# Replacements in an antibody Fv against ribosomal protein L7/L12

The surface covered by this binder combined strands, helices and long loops, with hydrophobic side chains lying among many acidic ones. It belonged to 50S ribosomal protein L7/L12 from Actinomycetes, and the binder was an antibody Fv.

Target sequence: MADEYFLLVCDDVPHDVVLTDPGTRTLDVVHVIRRLTGLSLWHSKVLAVQVPAVILAGVPQEDAESAVTALRDAGAQAEARQQPEPDLLKP

Starting heavy and light chains: VH: EVQLVESGGGLVKPGGSLRLSCAASGFTFRSAYMHWVRQAPGKGLEWVSSISGISGTTYYADSVKGRFTISRDNSGNSLFLQMNSLRVEDTAVYYCARNYITIPYYSKNPKRLNWGQGTLVTVSS VL: QSVLTQTPSASGTPGQRVTISCSGSRSNIRSLRVYWFQQFPGAAPQLLIYRNNQRSSGVPARFSGSKSDTSASLAISGLRSEDEAHYYCAAGDKSKKQSVFGGGTKVTVL

All structures and outcomes here were computed, and none was measured. Residues are numbered sequentially along each chain, not by an antibody scheme. Each variant was built on the running best, initially the starting design, which the model could not place reliably on the target.

## Light Gln54→Arg

Light Gln54→Arg, in CDR-L2, gave a predicted loss. The replacement added positive charge, but the binder's position remained uncertain, so contacts could not explain the result.

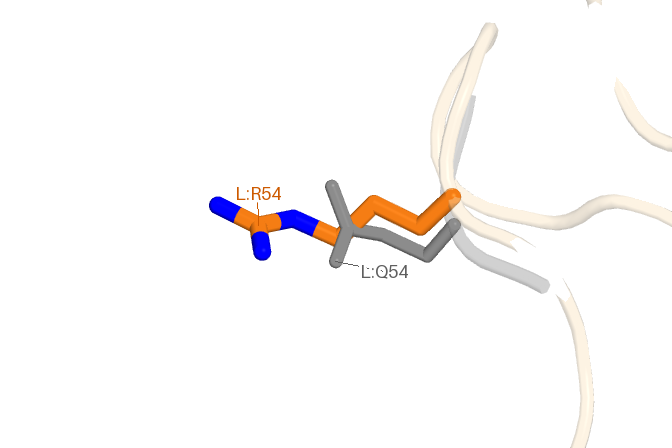
Light Gln54→Arg, with the old binder overlaid on the new pose, old side chain gray, new one orange, and no target residue (blue in these close-ups) near enough to draw. Each close-up shows one of several predicted models, with close polar atoms joined by dashes; only those that persist from model to model count as bonds in the text.

## Heavy Ser31→Asp

Heavy Ser31→Asp, in CDR-H1, scored below the starting design. An extra carboxylate might suit an acidic target poorly, though there was no dependable pose to confirm that.

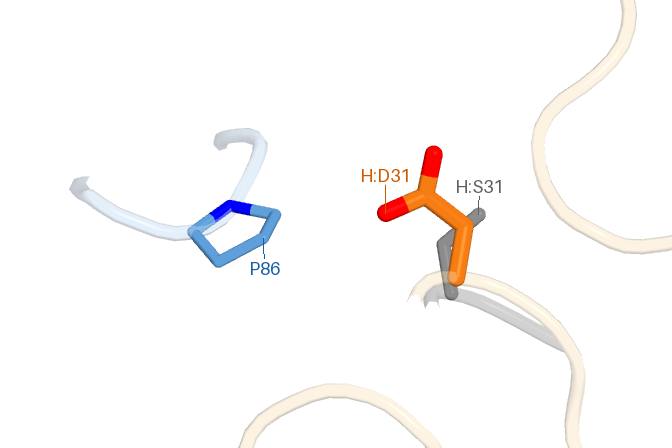
Heavy Ser31→Asp near target Pro86, with the old binder overlaid on the new pose.

## Heavy Asn99→Ile

Heavy Asn99→Ile was predicted to be deleterious. This CDR-H3 position gave up a hydrogen-bonding amide for a branched hydrocarbon, and the placement stayed unresolved.

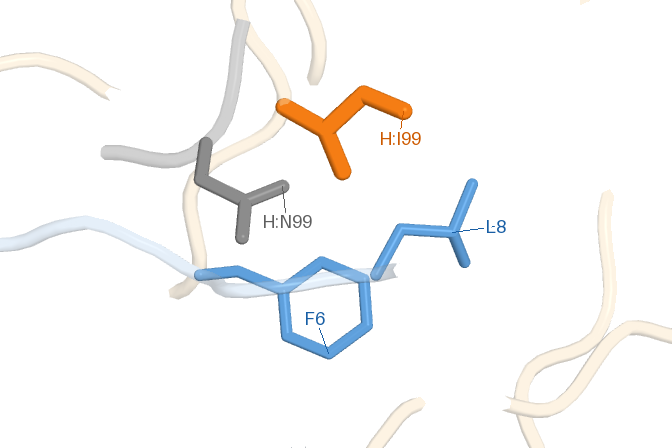
Heavy Asn99→Ile near target Phe6 and Leu8, with the old binder overlaid on the new pose.

## Heavy Tyr105→Gln and light Tyr35→Leu

Together, heavy Tyr105→Gln and light Tyr35→Leu gave a predicted gain and became the running best. A credible pose appeared. In CDR-H3, Gln105 lay against target Leu47 and hydrogen-bonded to target Gln50, while Leu35 in CDR-L1 met target Phe6 and Leu8. Smaller side chains may have let the surfaces fit, but neither replacement was tested alone.

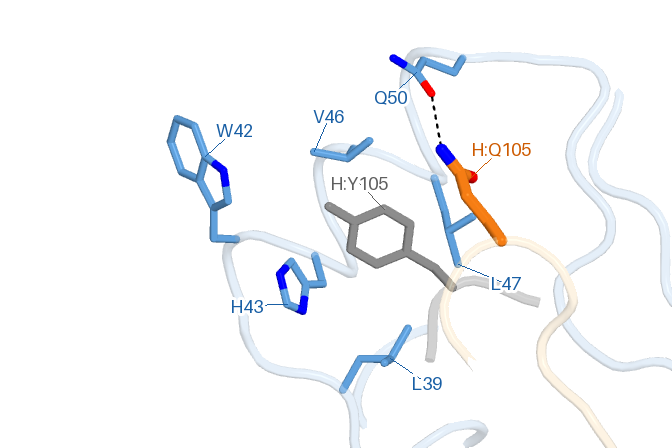
Heavy Tyr105→Gln beside target Leu39, His43, Leu47 and Gln50.

## Light Ala91→Ile

Light Ala91→Ile, in CDR-L3, scored above the running best and was kept. Alanine had made no consistent contact, and isoleucine only grazed target Leu8, so the added bulk probably acted indirectly. Heavy Gln105 gained contact with target Leu39 while losing its bond to Gln50, and heavy Arg112 bonded to the target Glu4 backbone.

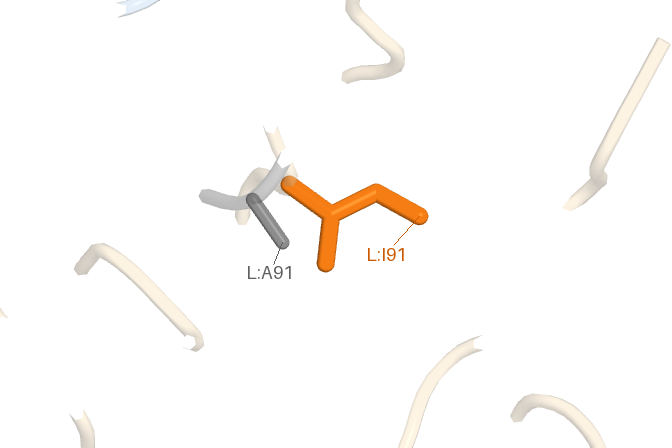
Light Ala91→Ile, with no target residue near enough to draw.

## Light Asp93→Gly and Ser99→Thr

Light Asp93→Gly with light Ser99→Thr, both in CDR-L3, produced a large predicted loss. Threonine preserved serine's packing and hydrogen bond at target Leu8, and position 93 merely traded a faint contact with target Cys10 for one with Val9. Yet the pose moved, and heavy-chain contacts with target Cys10, Leu39 and Asp63 disappeared. Glycine may have loosened the loop.

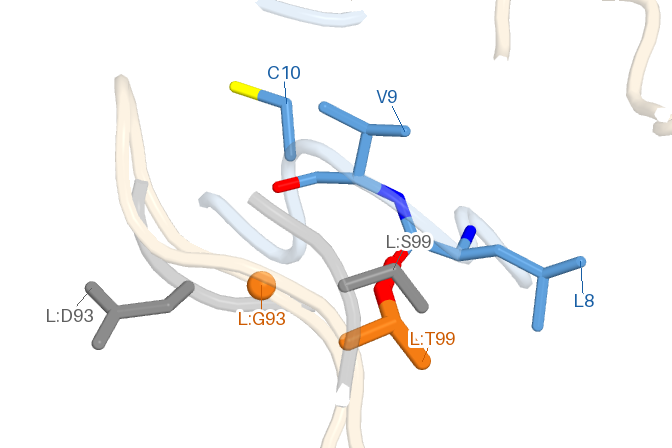
Light Ser99→Thr and Asp93→Gly beside target Leu8, Val9 and Cys10.

## Heavy Gln105→Pro and light Arg33→His

Combining heavy Gln105→Pro with light Arg33→His was predicted to weaken binding. Arg33, in CDR-L1, had formed salt bridges with target Asp11 and Glu85, whereas the shorter, mostly uncharged histidine only brushed Asp11. Proline gave up glutamine's close packing with target Leu39 and Leu47 and its bond to the Val54 backbone. Either change could have been responsible.

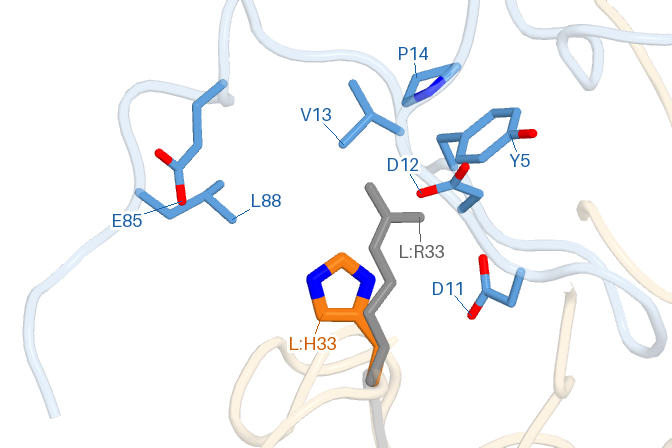
Light Arg33→His beside target Asp11, Asp12, Glu85 and Leu88.

## Heavy Tyr100→Pro and light Asn53→Ile

Heavy Tyr100→Pro plus light Asn53→Ile was predicted to be beneficial, and both were carried forward. In CDR-H3, proline rested against target Phe6, where tyrosine had held no stable contact. In CDR-L2, asparagine had only skimmed target Lys90, but isoleucine lay along Leu88, Leu89, Lys90 and Pro91. Both plausibly buried more nonpolar surface. Heavy Tyr106 also gained bonds to the backbone of target Thr37 and Leu39.

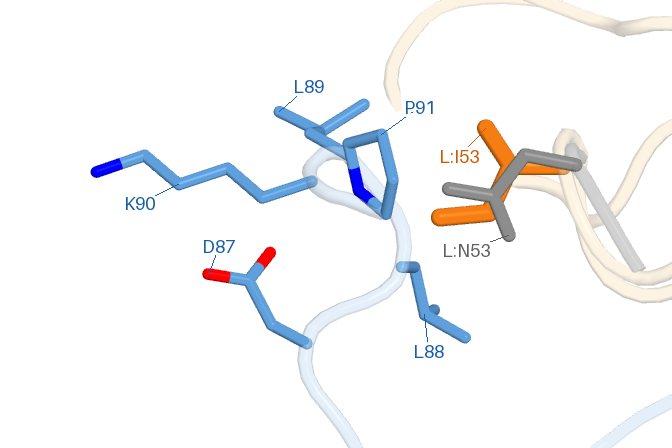
Light Asn53→Ile beside target residues Asp87 through Pro91.

## Heavy Ile103→Val and Tyr106→Pro

The CDR-H3 pair heavy Ile103→Val and Tyr106→Pro scored below the running best. Tyr106 had hydrogen-bonded to the backbone of target Thr37, Gly38 and Leu39. Proline, with no hydrogen-bond donor, kept no lasting contact. Valine lost isoleucine's contact with target Thr37 and just reached Ala57.

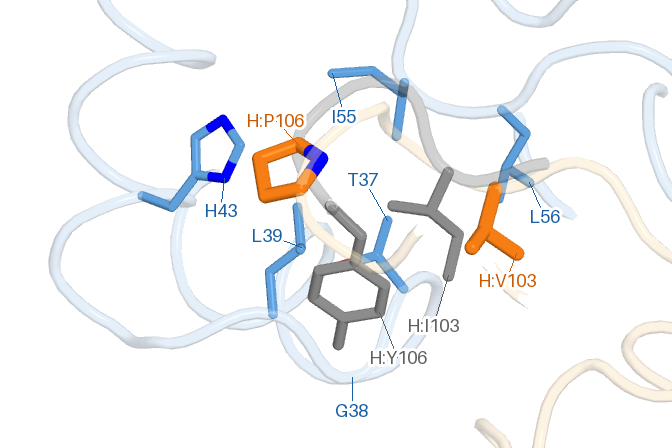
Heavy Tyr106→Pro and Ile103→Val near target Thr37, Gly38, Leu39 and Ile55.

## Heavy Tyr33→Leu and light Leu35→Gln

Heavy Tyr33→Leu with light Leu35→Gln was predicted to be neutral and was not kept. In CDR-H1, leucine retained target Pro60 but lost tyrosine's contacts with Leu7 and Val9. Light Gln35 held target Phe6 but not Leu8. New packing elsewhere, including heavy Ile103 against target Leu39, may have compensated.

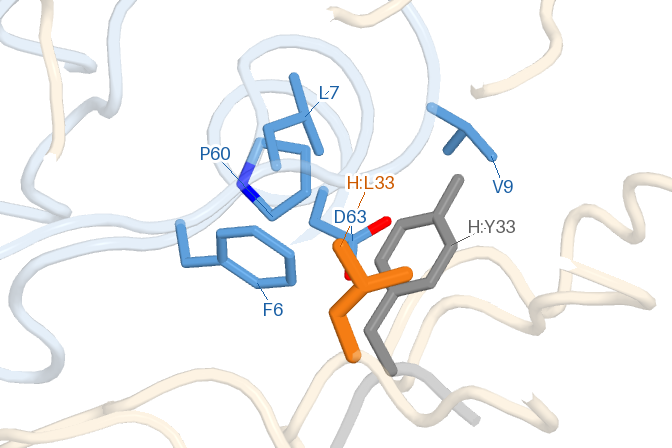
Heavy Tyr33→Leu near target Leu7, Val9 and Pro60.

## Heavy Ile103→Val and Arg112→Lys

Heavy Ile103→Val and Arg112→Lys scored about level with the running best, which stayed in place. Both CDR-H3 replacements were conservative. Valine touched target Thr37 as isoleucine had, and neither basic residue at 112 engaged the target consistently.

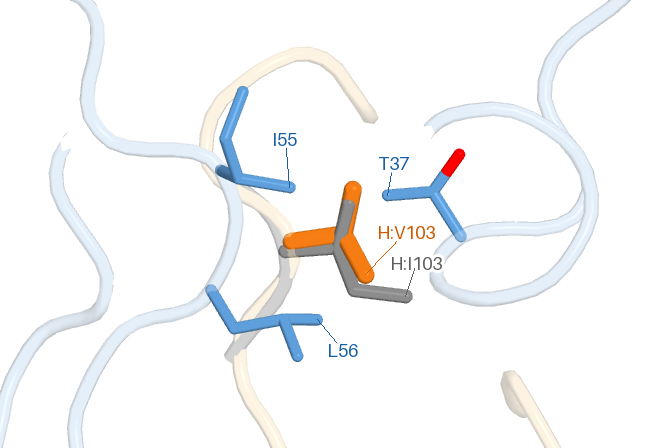
Heavy Ile103→Val near target Thr37, Ile55 and Leu56.

## Heavy Lys111→Asn and light Arg33→Lys

Pairing heavy Lys111→Asn with light Arg33→Lys led to a predicted loss. Position 111, in CDR-H3, had only glancing contacts either way. Light Lys33 kept the salt bridge to target Glu85 and the bond to the Asp12 backbone, and gained Leu88. It lost arginine's Asp12 salt bridge and packing along Asp11 to Val13, suggesting that the broad guanidinium group offered more than charge.

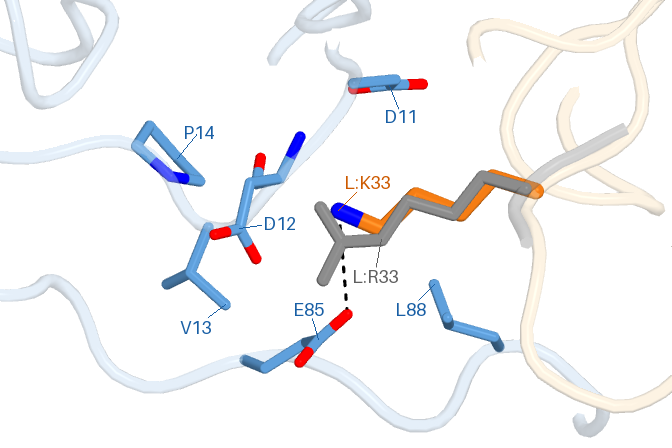
Light Arg33→Lys beside target Asp11, Asp12, Val13 and Glu85.

## Heavy Pro100→Asp and light Ser56→Thr

Heavy Pro100→Asp with light Ser56→Thr was predicted to be deleterious. Aspartate abandoned proline's contact with target Phe6, a poor partner for a carboxylate. In CDR-L2, threonine touched target Glu4 without serine's hydrogen bond. Two CDR-H1 bonds to the target backbone also went missing.

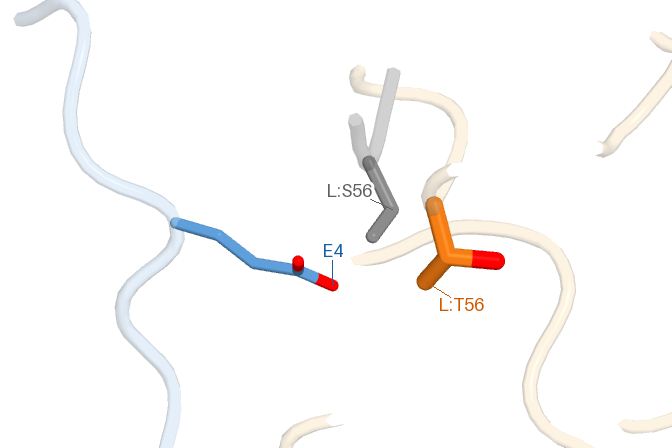
Light Ser56→Thr beside target Glu4.

## Heavy Ile103→Gln and Tyr106→His

Heavy Ile103→Gln and Tyr106→His scored far below the running best. Glutamine lay against target Leu56 instead of Thr37. Histidine kept the bond to the Thr37 backbone but lost tyrosine's bonds to target Gly38 and Leu39, along with the Leu39 packing. The smaller ring probably could not span this loop, though glutamine may have contributed.

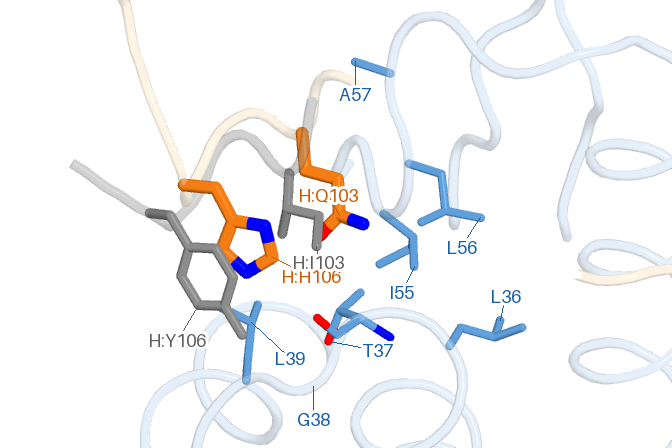
Heavy Tyr106→His and Ile103→Gln near target Thr37, Gly38, Leu39 and Leu56.

## Heavy Asn99→Phe and light Asp93→Ala

With heavy Asn99→Phe and light Asp93→Ala, the predicted loss was large, and the binder could no longer be placed reliably. Asn99 had hydrogen-bonded to the backbone of target Phe6 and Leu8, which a phenyl ring cannot do. Light Asp93 had scarcely reached target Cys10, but it may have supported its own loop.

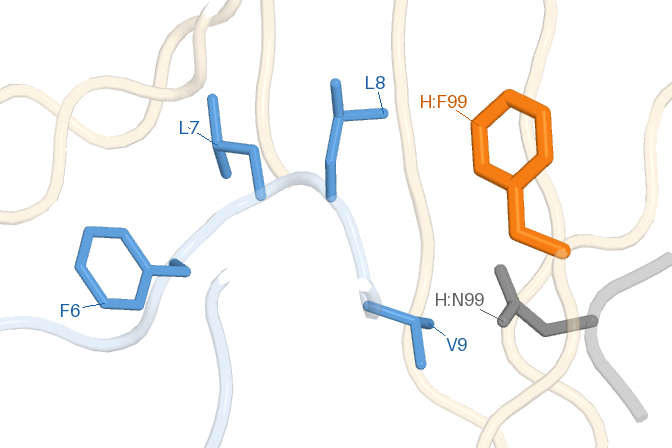
Heavy Asn99→Phe near target Phe6, Leu7, Leu8 and Val9.

## Heavy Ser55→Gly and light Ser57→Asn

Heavy Ser55→Gly alongside light Ser57→Asn was predicted to weaken binding. In CDR-H2, Ser55 had touched target Glu62 and bonded to Asp63 through both backbone and hydroxyl. Glycine only grazed target Ser66, and neighboring bonds to both acids vanished. Light Asn57, in CDR-L2, kept serine's backbone bond to target Glu4, making glycine the likelier cause.

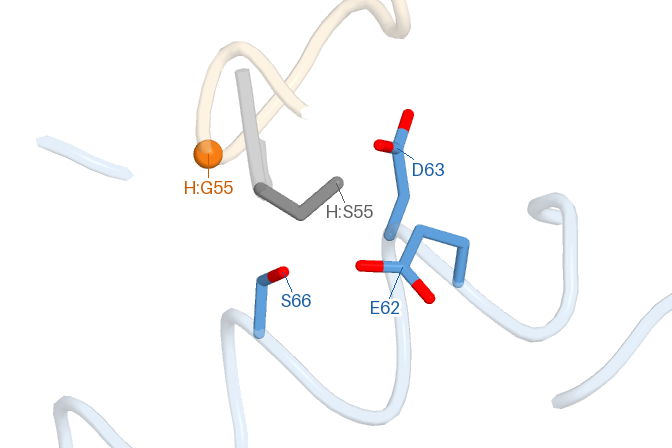
Heavy Ser55→Gly near target Glu62, Asp63 and Ser66.

## Light Ser56→Pro and Lys94→Val

Light Ser56→Pro and Lys94→Val brought a predicted loss. Proline dropped the hydrogen bond to target Glu4. In CDR-L3, valine still lay against target Cys10 and Asp12, but could not reproduce lysine's salt bridge to Asp12 or its bond to Gln61. Packing apparently could not substitute for these polar contacts.

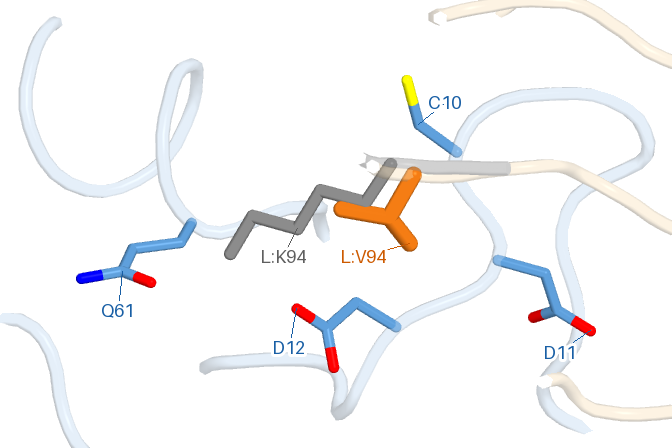
Light Lys94→Val beside target Cys10, Asp12 and Gln61.

## Heavy Ile103→Val

Alone, heavy Ile103→Val was predicted to be neutral and was not adopted. Valine kept the contact with target Thr37 and added Leu39. This tolerance suggested that heavy Tyr106→Pro had driven the earlier loss when the two were paired.

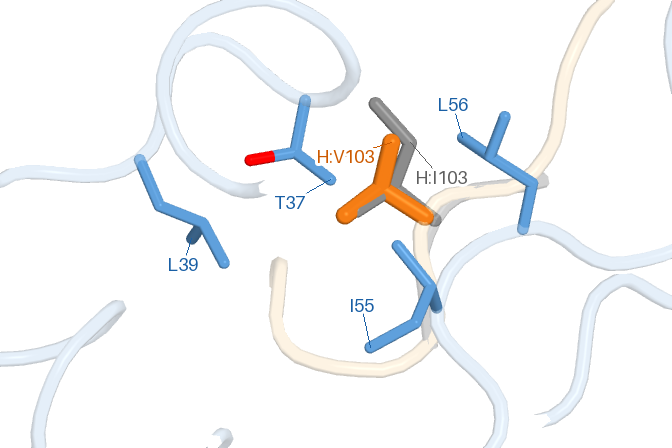
Heavy Ile103→Val near target Thr37, Leu39, Ile55 and Leu56.

## What this target wants from a binder

The best design carried heavy Tyr100→Pro and Tyr105→Gln with light Tyr35→Leu, Asn53→Ile and Ala91→Ile. It scored far above the start, and its predicted interface was moderately confident.

Final sequences: VH: EVQLVESGGGLVKPGGSLRLSCAASGFTFRSAYMHWVRQAPGKGLEWVSSISGISGTTYYADSVKGRFTISRDNSGNSLFLQMNSLRVEDTAVYYCARNPITIPQYSKNPKRLNWGQGTLVTVSS VL: QSVLTQTPSASGTPGQRVTISCSGSRSNIRSLRVLWFQQFPGAAPQLLIYRNIQRSSGVPARFSGSKSDTSASLAISGLRSEDEAHYYCAIGDKSKKQSVFGGGTKVTVL

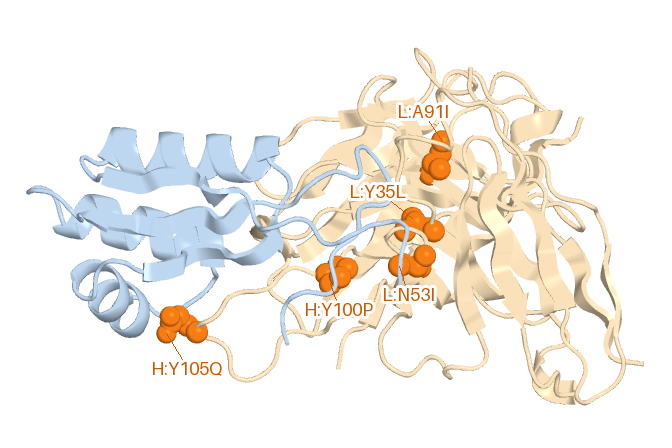
The final complex, with the target pale blue, the binder pale orange and the changed side chains as orange spheres.

The predictions favored compact, nonpolar side chains against the target's hydrophobic stretches: heavy Pro100 and light Leu35 at Phe6 and Leu8, and light Ile53 along Leu88 to Pro91. Light Ile91 also helped, probably indirectly. Heavy Gln105 covered target Leu39 and Leu47, and heavy 103 accepted isoleucine or valine.

Exposed target backbone was best served by hydrogen-bonding partners, notably heavy Asn99 at Phe6 and Leu8, and heavy Tyr106 at Thr37 to Leu39. At the target's acids, the predictions favored long basic side chains, light Arg33 and Lys94, near Asp12 and Glu85, and small hydroxyls, heavy Ser55 at Asp63 and light Ser56 at Glu4.

They disfavored shortening these polar side chains, removing their hydrogen bonds, or putting an acid beside target Phe6. Both replacements of light Asp93 also accompanied large predicted losses, despite its minimal contact. Most of these preferences came from paired replacements, so the share owed to each position remained an inference.